The target is the PTS system fructose-specific EIIABC component from Planctomycetia, possibly a single domain of it.

Target sequence: MISSTTDDGTPIRCEICSESSLVNVSRPPGDSVCPNCGAFLWVDALVEITQQKSFVPDIRLREIAATVRSDAVREITSRAAAEFDWSIAQQNELSDAILKREELGSTGIGSGFAVPHASVDWLSSCVTVMAFAPNGIDFDSLDGQPVRTVILIASPKSKPGDHLRLLERVSRSLRFLGHTAA

Starting minibinder: MSKAERRQQLLRDLREARRRLRERGRRDGDVHALELAIYIGIAIPFVEAKNYNEEIVAKRIRDAFAYLARQ

The predicted pose of the binder on its target:
């Protein structure tokens, strides 16, 4: 079956109870409720994982030197600004927005990954930057381990649905990859 | 409280925070509440698998409820 999202719904395995079911999804952010346990399903991210699509960042930074969260955010945004020809004002706005968002709760999702993110007015589409931090970054990750791979996401404020969908997709993909790599 | 009891309390709190964050996000169009719900939801499998730092998870729960208290 190339697609099973037609009249009978989308086949989904619940991440909480592991039961598979056919569910009809809501409008963005593409969610539904698991009929077995009532947990919230993020259909679009699960569909992409089951189709074995790989995550491909817009920019891949081979190595960053930072070992502190704020330094990492600023180093990555500086490198991305150079690549995309963002102004210094745009660069600073993005890094400040990301760090302000981090104050509301760390994006260290475990297994060595973090997904710092923010939205700005001057982007027309989401941008993803993958960075490798061989020295490890203290990101207050869920499992208490240092972060060695950072996926920074910058999104347009005008497209909050796209932002949420990308954030869910990346976060689930990284958790899946970390689980299979272990 | 035993280690197992603390873990179950964390799970109850995570699930409640996620529920309230999703409700606020849909009711009010609060994109940030929906973001927090995603990250709260991600923590649940780590706590279920006993692969978590308790102080970090507890802080994320407190931050989520603090956000919910802002009305």
């Amino acid at each position: 079956m190339i697609s099973s999202t037609t009249d009978d719904g989308t086949p989904i395995r619940c991440e909480i109870c592991s039961e598979s079911s056919l569910v009809n999804v809501s409008r963005p952010p593409g969610d539904s409720v698991c009929p077995n346990c009532g947990a919230f399903l993020w259909v679009d991210a699960l569909v992409e994982i089951t189709q074995q699509k790989s995550f491909v960042p817009d920019i891949r930074l081979r190595e960053i030197a930072a070992t502190v969260r704020s330094d990492a955010v600023r180093e990555i945004t500086s490198r991305a600004a150079a690549e995309f020809d963002w102004s210094i004002a745009q660069q600073n706005e993005l890094s400040d927005a990301i760090l302000k968002r981090e104050e509301l709760g760390s994006t260290g999702i475990g297994s060595g990954f973090a997904v710092p993110h923010a939205s700005v007015d001057w982007l027309s589409s989401c941008v993803t930057v993958m960075a490798f931090a061989p020295n490890g970054i203290d990101f207050d990750s869920l499992d208490g381990q240092p972060v060695r791979t950072v996926i920074l996401i910058a999104s347009p404020k005008s497209k909050p649905g796209d932002h949420l969908r990308l954030l869910e997709r990346v976060s689930r993909s990284l958790r899946f990859l970390g689980h299979t790599a272990a | 409280m035993s280690k197992a009891e603390r873990r179950q309390q964390l799970l109850r709190d995570l699930r409640e925070a996620r529920r309230r964050l999703r409700e606020r996000g849909r009711r009010d169009g609060d994109v940030h509440a929906l973001e927090l719900a995603i990250y709260i939801g991600i923590a649940i499998p780590f706590v279920e698998a006993k692969n978590y730092n308790e102080e970090i998870v507890a802080k994320r729960i407190r931050d989520a409820f603090a956000y919910l208290a802002r009305q």

All structures and outcomes here come from computer prediction, not from experiment.

## Step 1: Position 70

Binder Arg70, in the final loop, only grazes target Leu104. What does Arg70→Lys do?

The calculation shows no preference. Lysine makes no lasting contact, and there seems little to lose here. The starting design remains the template, the best design so far, on which each step builds.

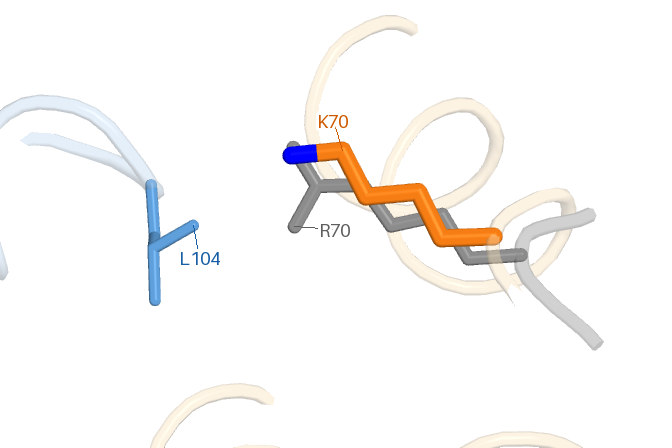
Arg70→Lys near target Leu104, with the old side chain gray, the new one orange and target residues blue. Only one of the repeated predictions is pictured each time, with dashes for its possible hydrogen bonds; the text goes by what most predictions agree on, which may be fewer bonds.

## Step 2: Positions 45 and 51

Binder Pro45, in helix 2, rests against target Arg175, while loop residue Asn51 skims target Leu142 and Asp143. How does Pro45→Arg/Asn51→Asp fare?

It is expected neither to help nor to hurt, and is dropped. Both new residues meet like charges: Arg45 near target Arg172 and Arg175, Asp51 near target Asp143. No net penalty shows.

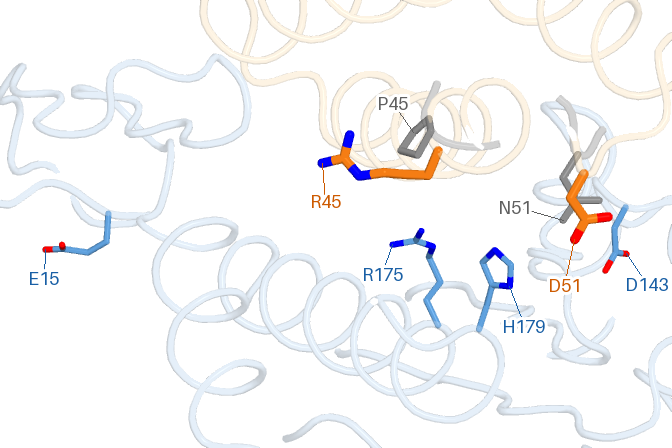
Pro45→Arg/Asn51→Asp with target Asp143, Arg175 and His179.

## Step 3: Position 46

In helix 2, binder Phe46 lies against target Ile109, Gly110, Leu142 and Asp143. What follows from Phe46→Leu?

The prediction hardly moves, so phenylalanine stays. Leucine touches only target Leu142, suggesting that a smaller hydrophobic group suffices.

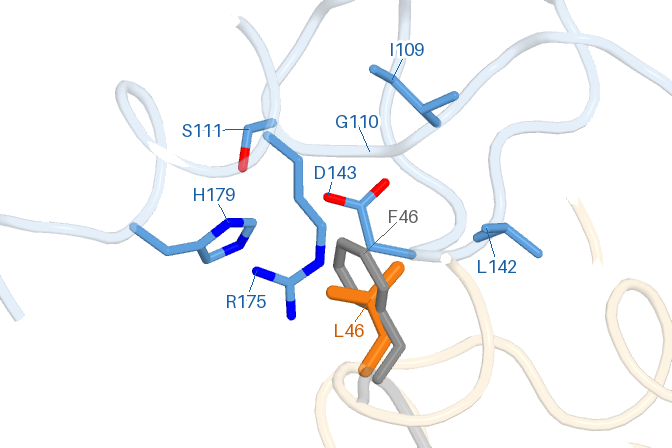
Phe46→Leu with target Ile109, Gly110, Leu142 and Asp143.

## Step 4: Position 63

Binder Asp63, in helix 3, just reaches target Leu104. Does Asp63→Gln matter?

The calculation strongly favors it, and it enters the template. Gln63 and binder Leu36 now both pack against target Leu104, and binder Lys59 forms a salt bridge with target Asp140. A longer side chain without negative charge probably sits better beside the target's greasy Leu104 and acidic Glu103.

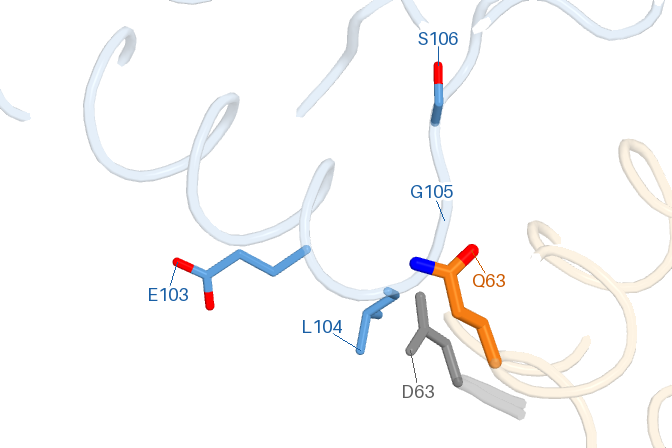
Asp63→Gln beside target Glu103 and Leu104.

## Step 5: Positions 26 and 67

Binder Arg26, in helix 1, forms a salt bridge with target Asp31, and Tyr67, in helix 3, leans on target Leu104. What is expected of Arg26→Lys/Tyr67→Lys?

The pair is expected to hurt badly and is discarded. Neither lysine holds a contact, and binder Leu36 leaves target Leu104. Losing the salt bridge, the hydrophobic cover or both could be responsible.

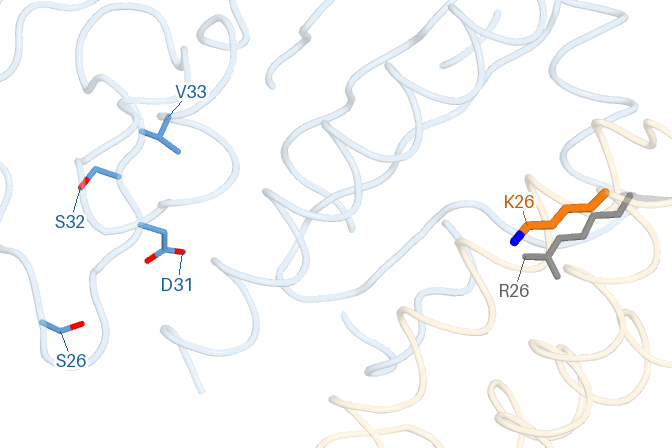
Arg26→Lys near target Asp31.

## Step 6: Positions 34 and 45

In helix 2, binder Leu34 touches target Pro29 and Leu164, while Pro45 now only brushes target Arg175. How does Leu34→Phe/Pro45→Arg compare?

The pair is favored, and both changes join the template. Phe34 packs against target Leu164, and Arg45 against target Arg175. The larger side chains may cover more surface, but neither is tested alone, so neither earns individual credit.

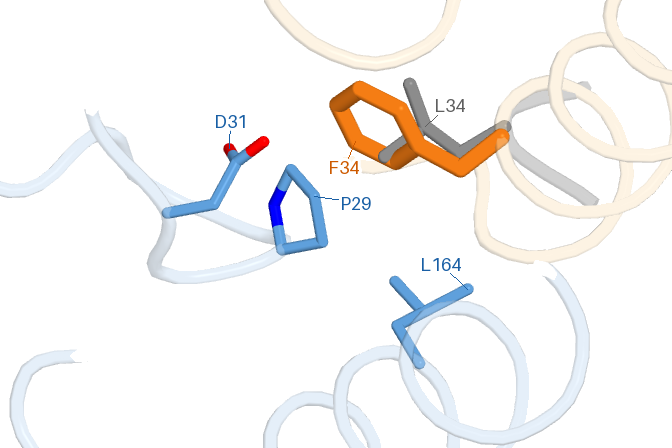
Leu34→Phe with target Pro29 and Leu164.

## Step 7: Position 52

Binder loop residue Tyr52 makes only glancing contact with target Leu142 and Asp143. What happens with Tyr52→Val?

It is heavily disfavored, and tyrosine stays. Valine's contact is equally faint, although binder Phe46 loses target Ile109. Direct contacts do not explain the result; tyrosine may support the loop's shape.

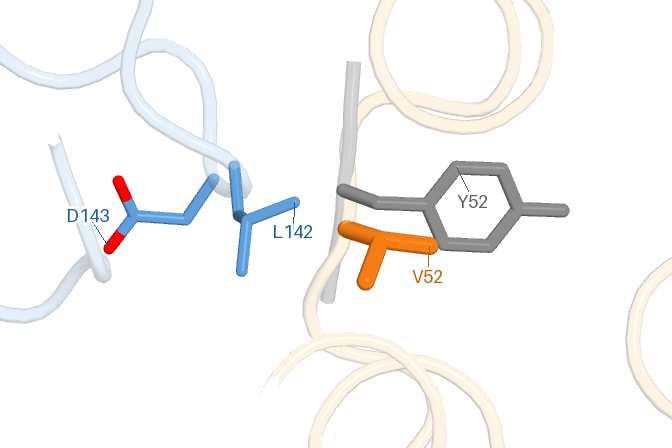
Tyr52→Val near target Leu142 and Asp143.

## Step 8: Position 36

Binder Leu36, in helix 2, sits against target Leu104. What does Leu36→Tyr bring?

The calculation disfavors it sharply, so it is set aside. Tyrosine keeps the packing and adds a hydrogen bond to the backbone of target Leu104, but binder His32 loses that residue. The bulky ring may crowd its neighbors.

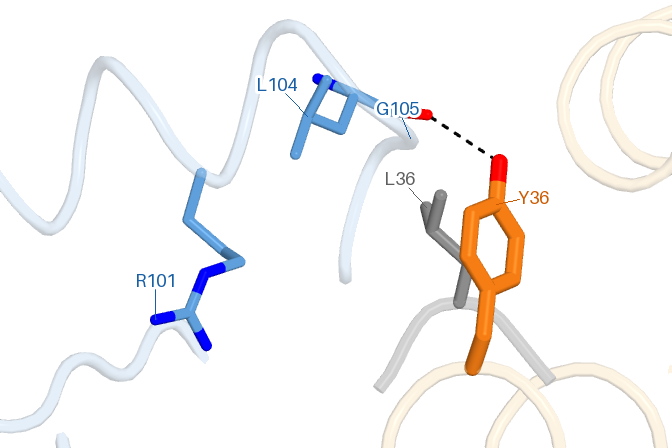
Leu36→Tyr with target Arg101, Leu104 and Gly105.

## Step 9: Position 63

Binder Gln63 packs against target Leu104. How does Gln63→Lys fare?

The two come out about level, and glutamine is kept. Lysine preserves the packing and hydrogen-bonds to the backbone of target Glu103. This fits the idea that length and the absence of negative charge matter most here.

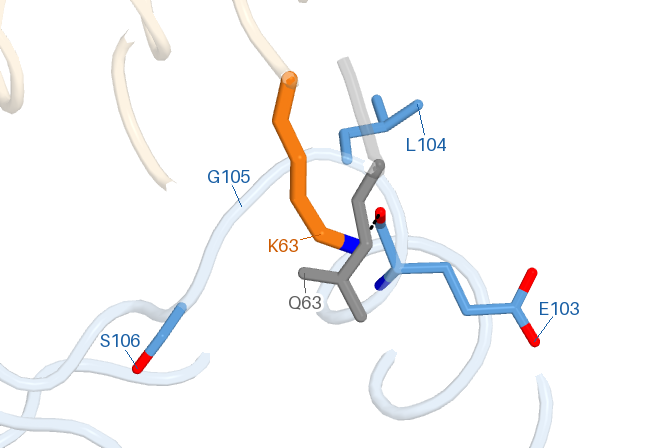
Gln63→Lys beside target Glu103 and Leu104.

## Step 10: Position 43

Binder Ala43, in helix 2, touches target Leu142. What does the calculation make of Ala43→Phe?

It is strongly disfavored, leaving the template unchanged. Phenylalanine still meets target Leu142, but binder Phe46 loses target Ile109 and Asp143, and binder Leu36 loses target Leu104. The ring probably overfills a tight space and shifts the helix.

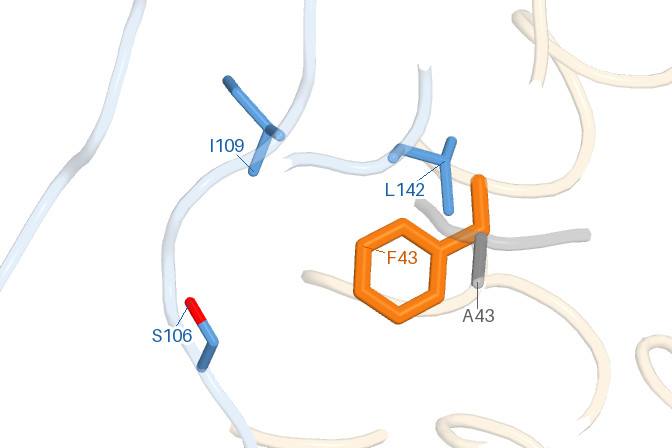
Ala43→Phe among target Ser106, Ile109 and Leu142.

## Step 11: Position 39

Binder Tyr39, in helix 2, packs against target Thr107, Ile109, His117 and Leu167, and hydrogen-bonds to His117 and the Val115 backbone. What results from Tyr39→Phe?

It is expected to help and is carried forward. Phenylalanine gives up the hydrogen bonds but keeps the packing and extends it to target Val115, while binder Glu35 gains a hydrogen bond to target His117. This largely hydrophobic pocket seems to suit a ring without a hydroxyl.

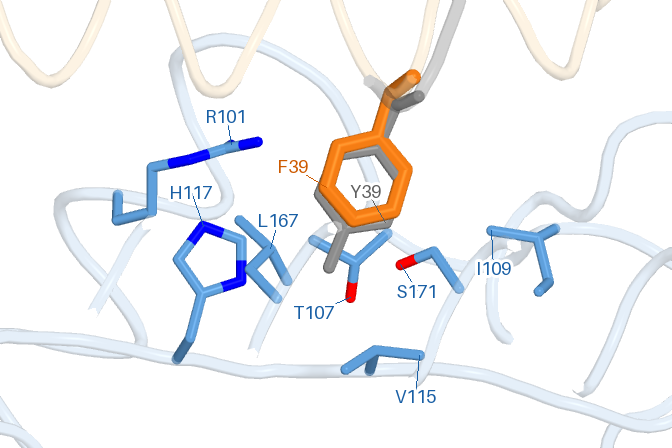
Tyr39→Phe among target Thr107, Ile109, Val115, His117 and Leu167.

## Step 12: Position 12

Binder Arg12, in helix 1, has no lasting target contact. Does Arg12→Val register?

The calculation is indifferent, and arginine stays. Valine makes no contact either, presumably being too far away.

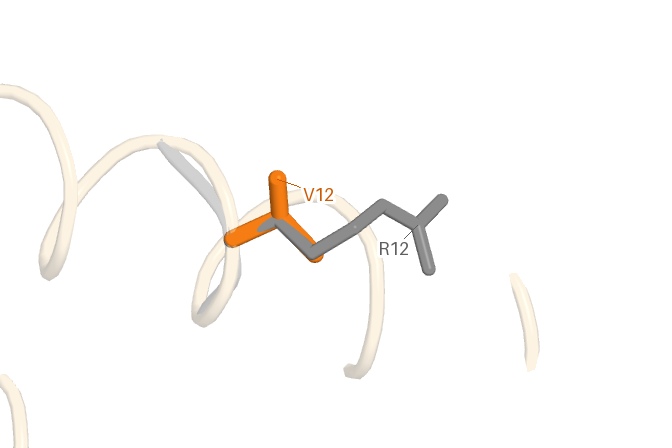
Arg12→Val, with the old binder laid onto the new pose and no target residue close enough to draw.

## Step 13: Positions 48 and 50

Neither binder Glu48, in helix 2, nor Lys50, in the following loop, engages the target. What about Glu48→Arg/Lys50→Arg?

No real difference is predicted, so neither is adopted. Both arginines stay clear of the target, which likely explains the tolerance.

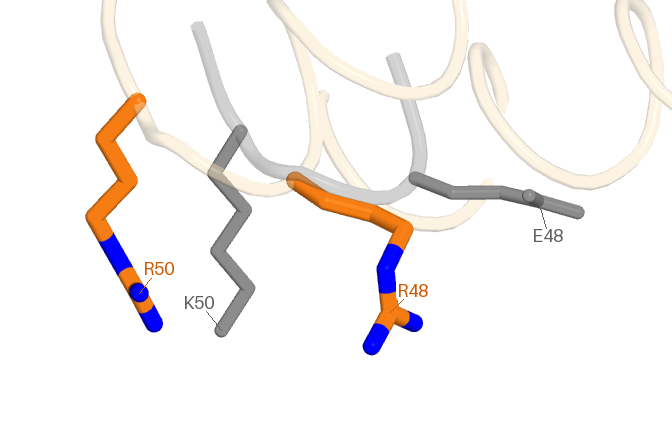
Glu48→Arg/Lys50→Arg, with no target residue close enough to draw.

## Step 14: Position 35

Binder Glu35, in helix 2, forms a salt bridge with target Arg101, hydrogen-bonds to target His117 and His163, and packs against those histidines and Leu167. How does Glu35→Tyr do?

A large loss is predicted, and glutamate stays. Tyrosine lies against target His163, Leu164 and Leu167, but the salt bridge and hydrogen bonds disappear. Packing apparently cannot replace a carboxylate in this polar cluster.

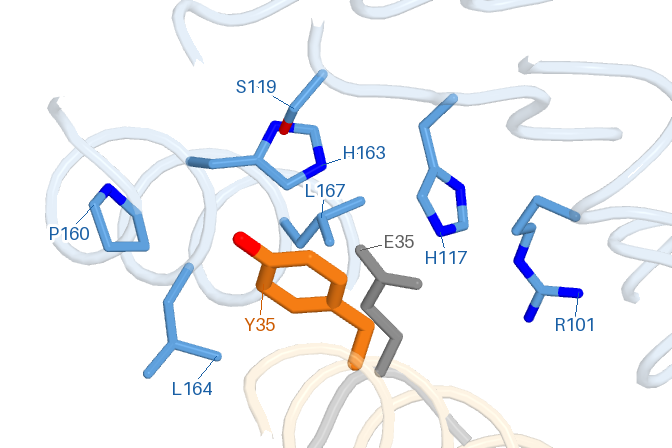
Glu35→Tyr among target Arg101, His117, His163, Leu164 and Leu167.

## Step 15: Positions 35 and 52

Binder Glu35 links target Arg101, His117 and His163, while Tyr52 skims target Leu142 and Asp143. What is expected of Glu35→Asp/Tyr52→Trp?

The pair is expected to hurt and is dropped. Aspartate holds target Arg101 and His117 but misses His163 and Leu167. Tryptophan remains peripheral, and binder Arg60 loses its salt bridge to target Asp140. Aspartate may be too short, though tryptophan could also contribute.

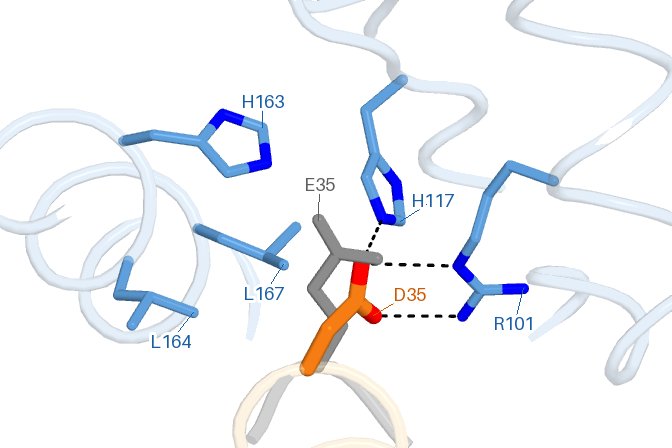
Glu35→Asp with target Arg101, His117 and His163.

## Step 16: Positions 60 and 67

In helix 3, binder Arg60 hydrogen-bonds to the target backbone at Ser106, Gly108 and Asp140, forms a salt bridge with Asp140, and packs against Ser106 and Leu142. Binder Tyr67 rests on target Leu104. What does Arg60→Tyr/Tyr67→Phe do?

The calculation strongly disfavors it, and the template stands. Both new rings keep the packing, but of the polar links at position 60, only that to target Ser106 survives. Losing arginine's network is a plausible cause, although the change at 67 cannot be excluded.

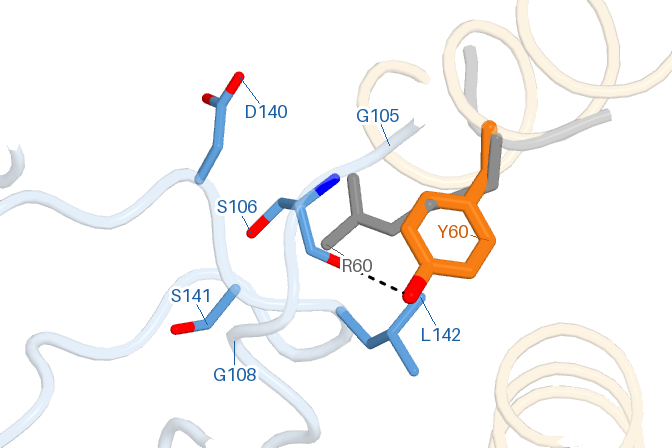
Arg60→Tyr with target Ser106, Gly108, Asp140 and Leu142.

## Step 17: Position 48

Binder Glu48 has no steady partner on the target. What does Glu48→Arg do alone?

It leaves the prediction essentially unchanged and is not kept. Arginine finds no partner either, so charge here seems unimportant.

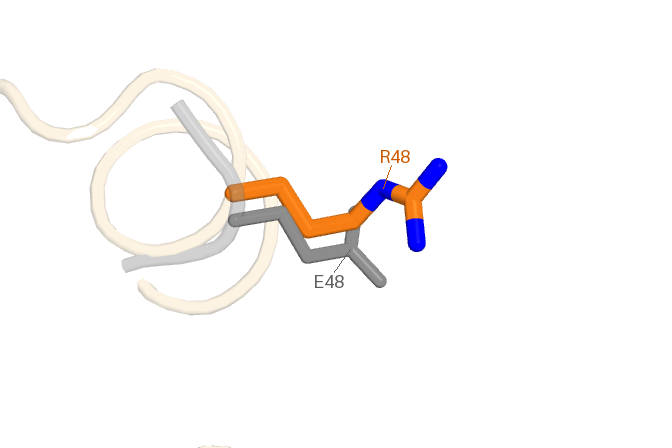
Glu48→Arg, with no target residue near enough to show.

## Step 18: Position 53

Binder loop residue Asn53 shares a backbone-to-backbone hydrogen bond with target Leu142. How does Asn53→Ser compare?

It is neither favored nor disfavored, so asparagine stays. Serine retains the bond, probably because no side chain takes part in it.

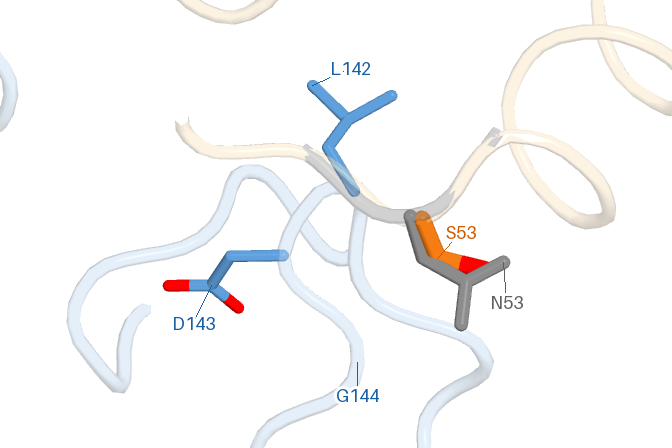
Asn53→Ser beside target Leu142, Asp143 and Gly144.

## The final design

The best design overall comes from step 11 and carries Leu34→Phe/Tyr39→Phe/Pro45→Arg/Asp63→Gln. The calculation favors it greatly over the start and models its interface with confidence.

Final sequence: MSKAERRQQLLRDLREARRRLRERGRRDGDVHAFELAIFIGIAIRFVEAKNYNEEIVAKRIRQAFAYLARQ

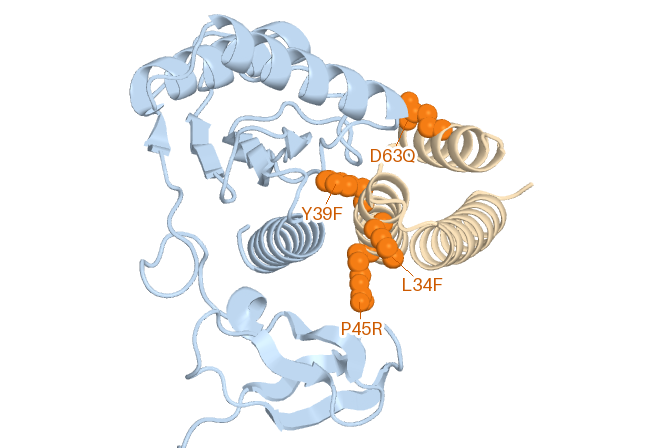
The final complex, with the target pale blue, the binder pale orange and the changed side chains as orange spheres.

## What this target wants

Binder helices 2 and 3 carry the modelled interface. The predictions favor phenylalanine at binder position 39, in the pocket around target Ile109, Val115 and Leu167, and glutamate at 35, facing target Arg101, His117 and His163. They also support keeping binder Arg60 against target Asp140 and the nearby backbone, though it is changed only in a pair.

Around target Leu104, they favor binder Leu36 and a long, non-acidic residue such as glutamine or lysine at 63, with Tyr67 retained alongside. Near target Leu142, they favor small Ala43 and accept phenylalanine or leucine at 46. Binder Phe34 and Arg45 are favored as a pair, while positions 12, 48, 50, 53 and 70 tolerate the changes tried.

The predictions argue against bulky rings at binder positions 36 and 43, trading the carboxylate at 35 for a ring, returning to aspartate at 63, and shrinking Tyr52 to valine, despite its faint contact with the target.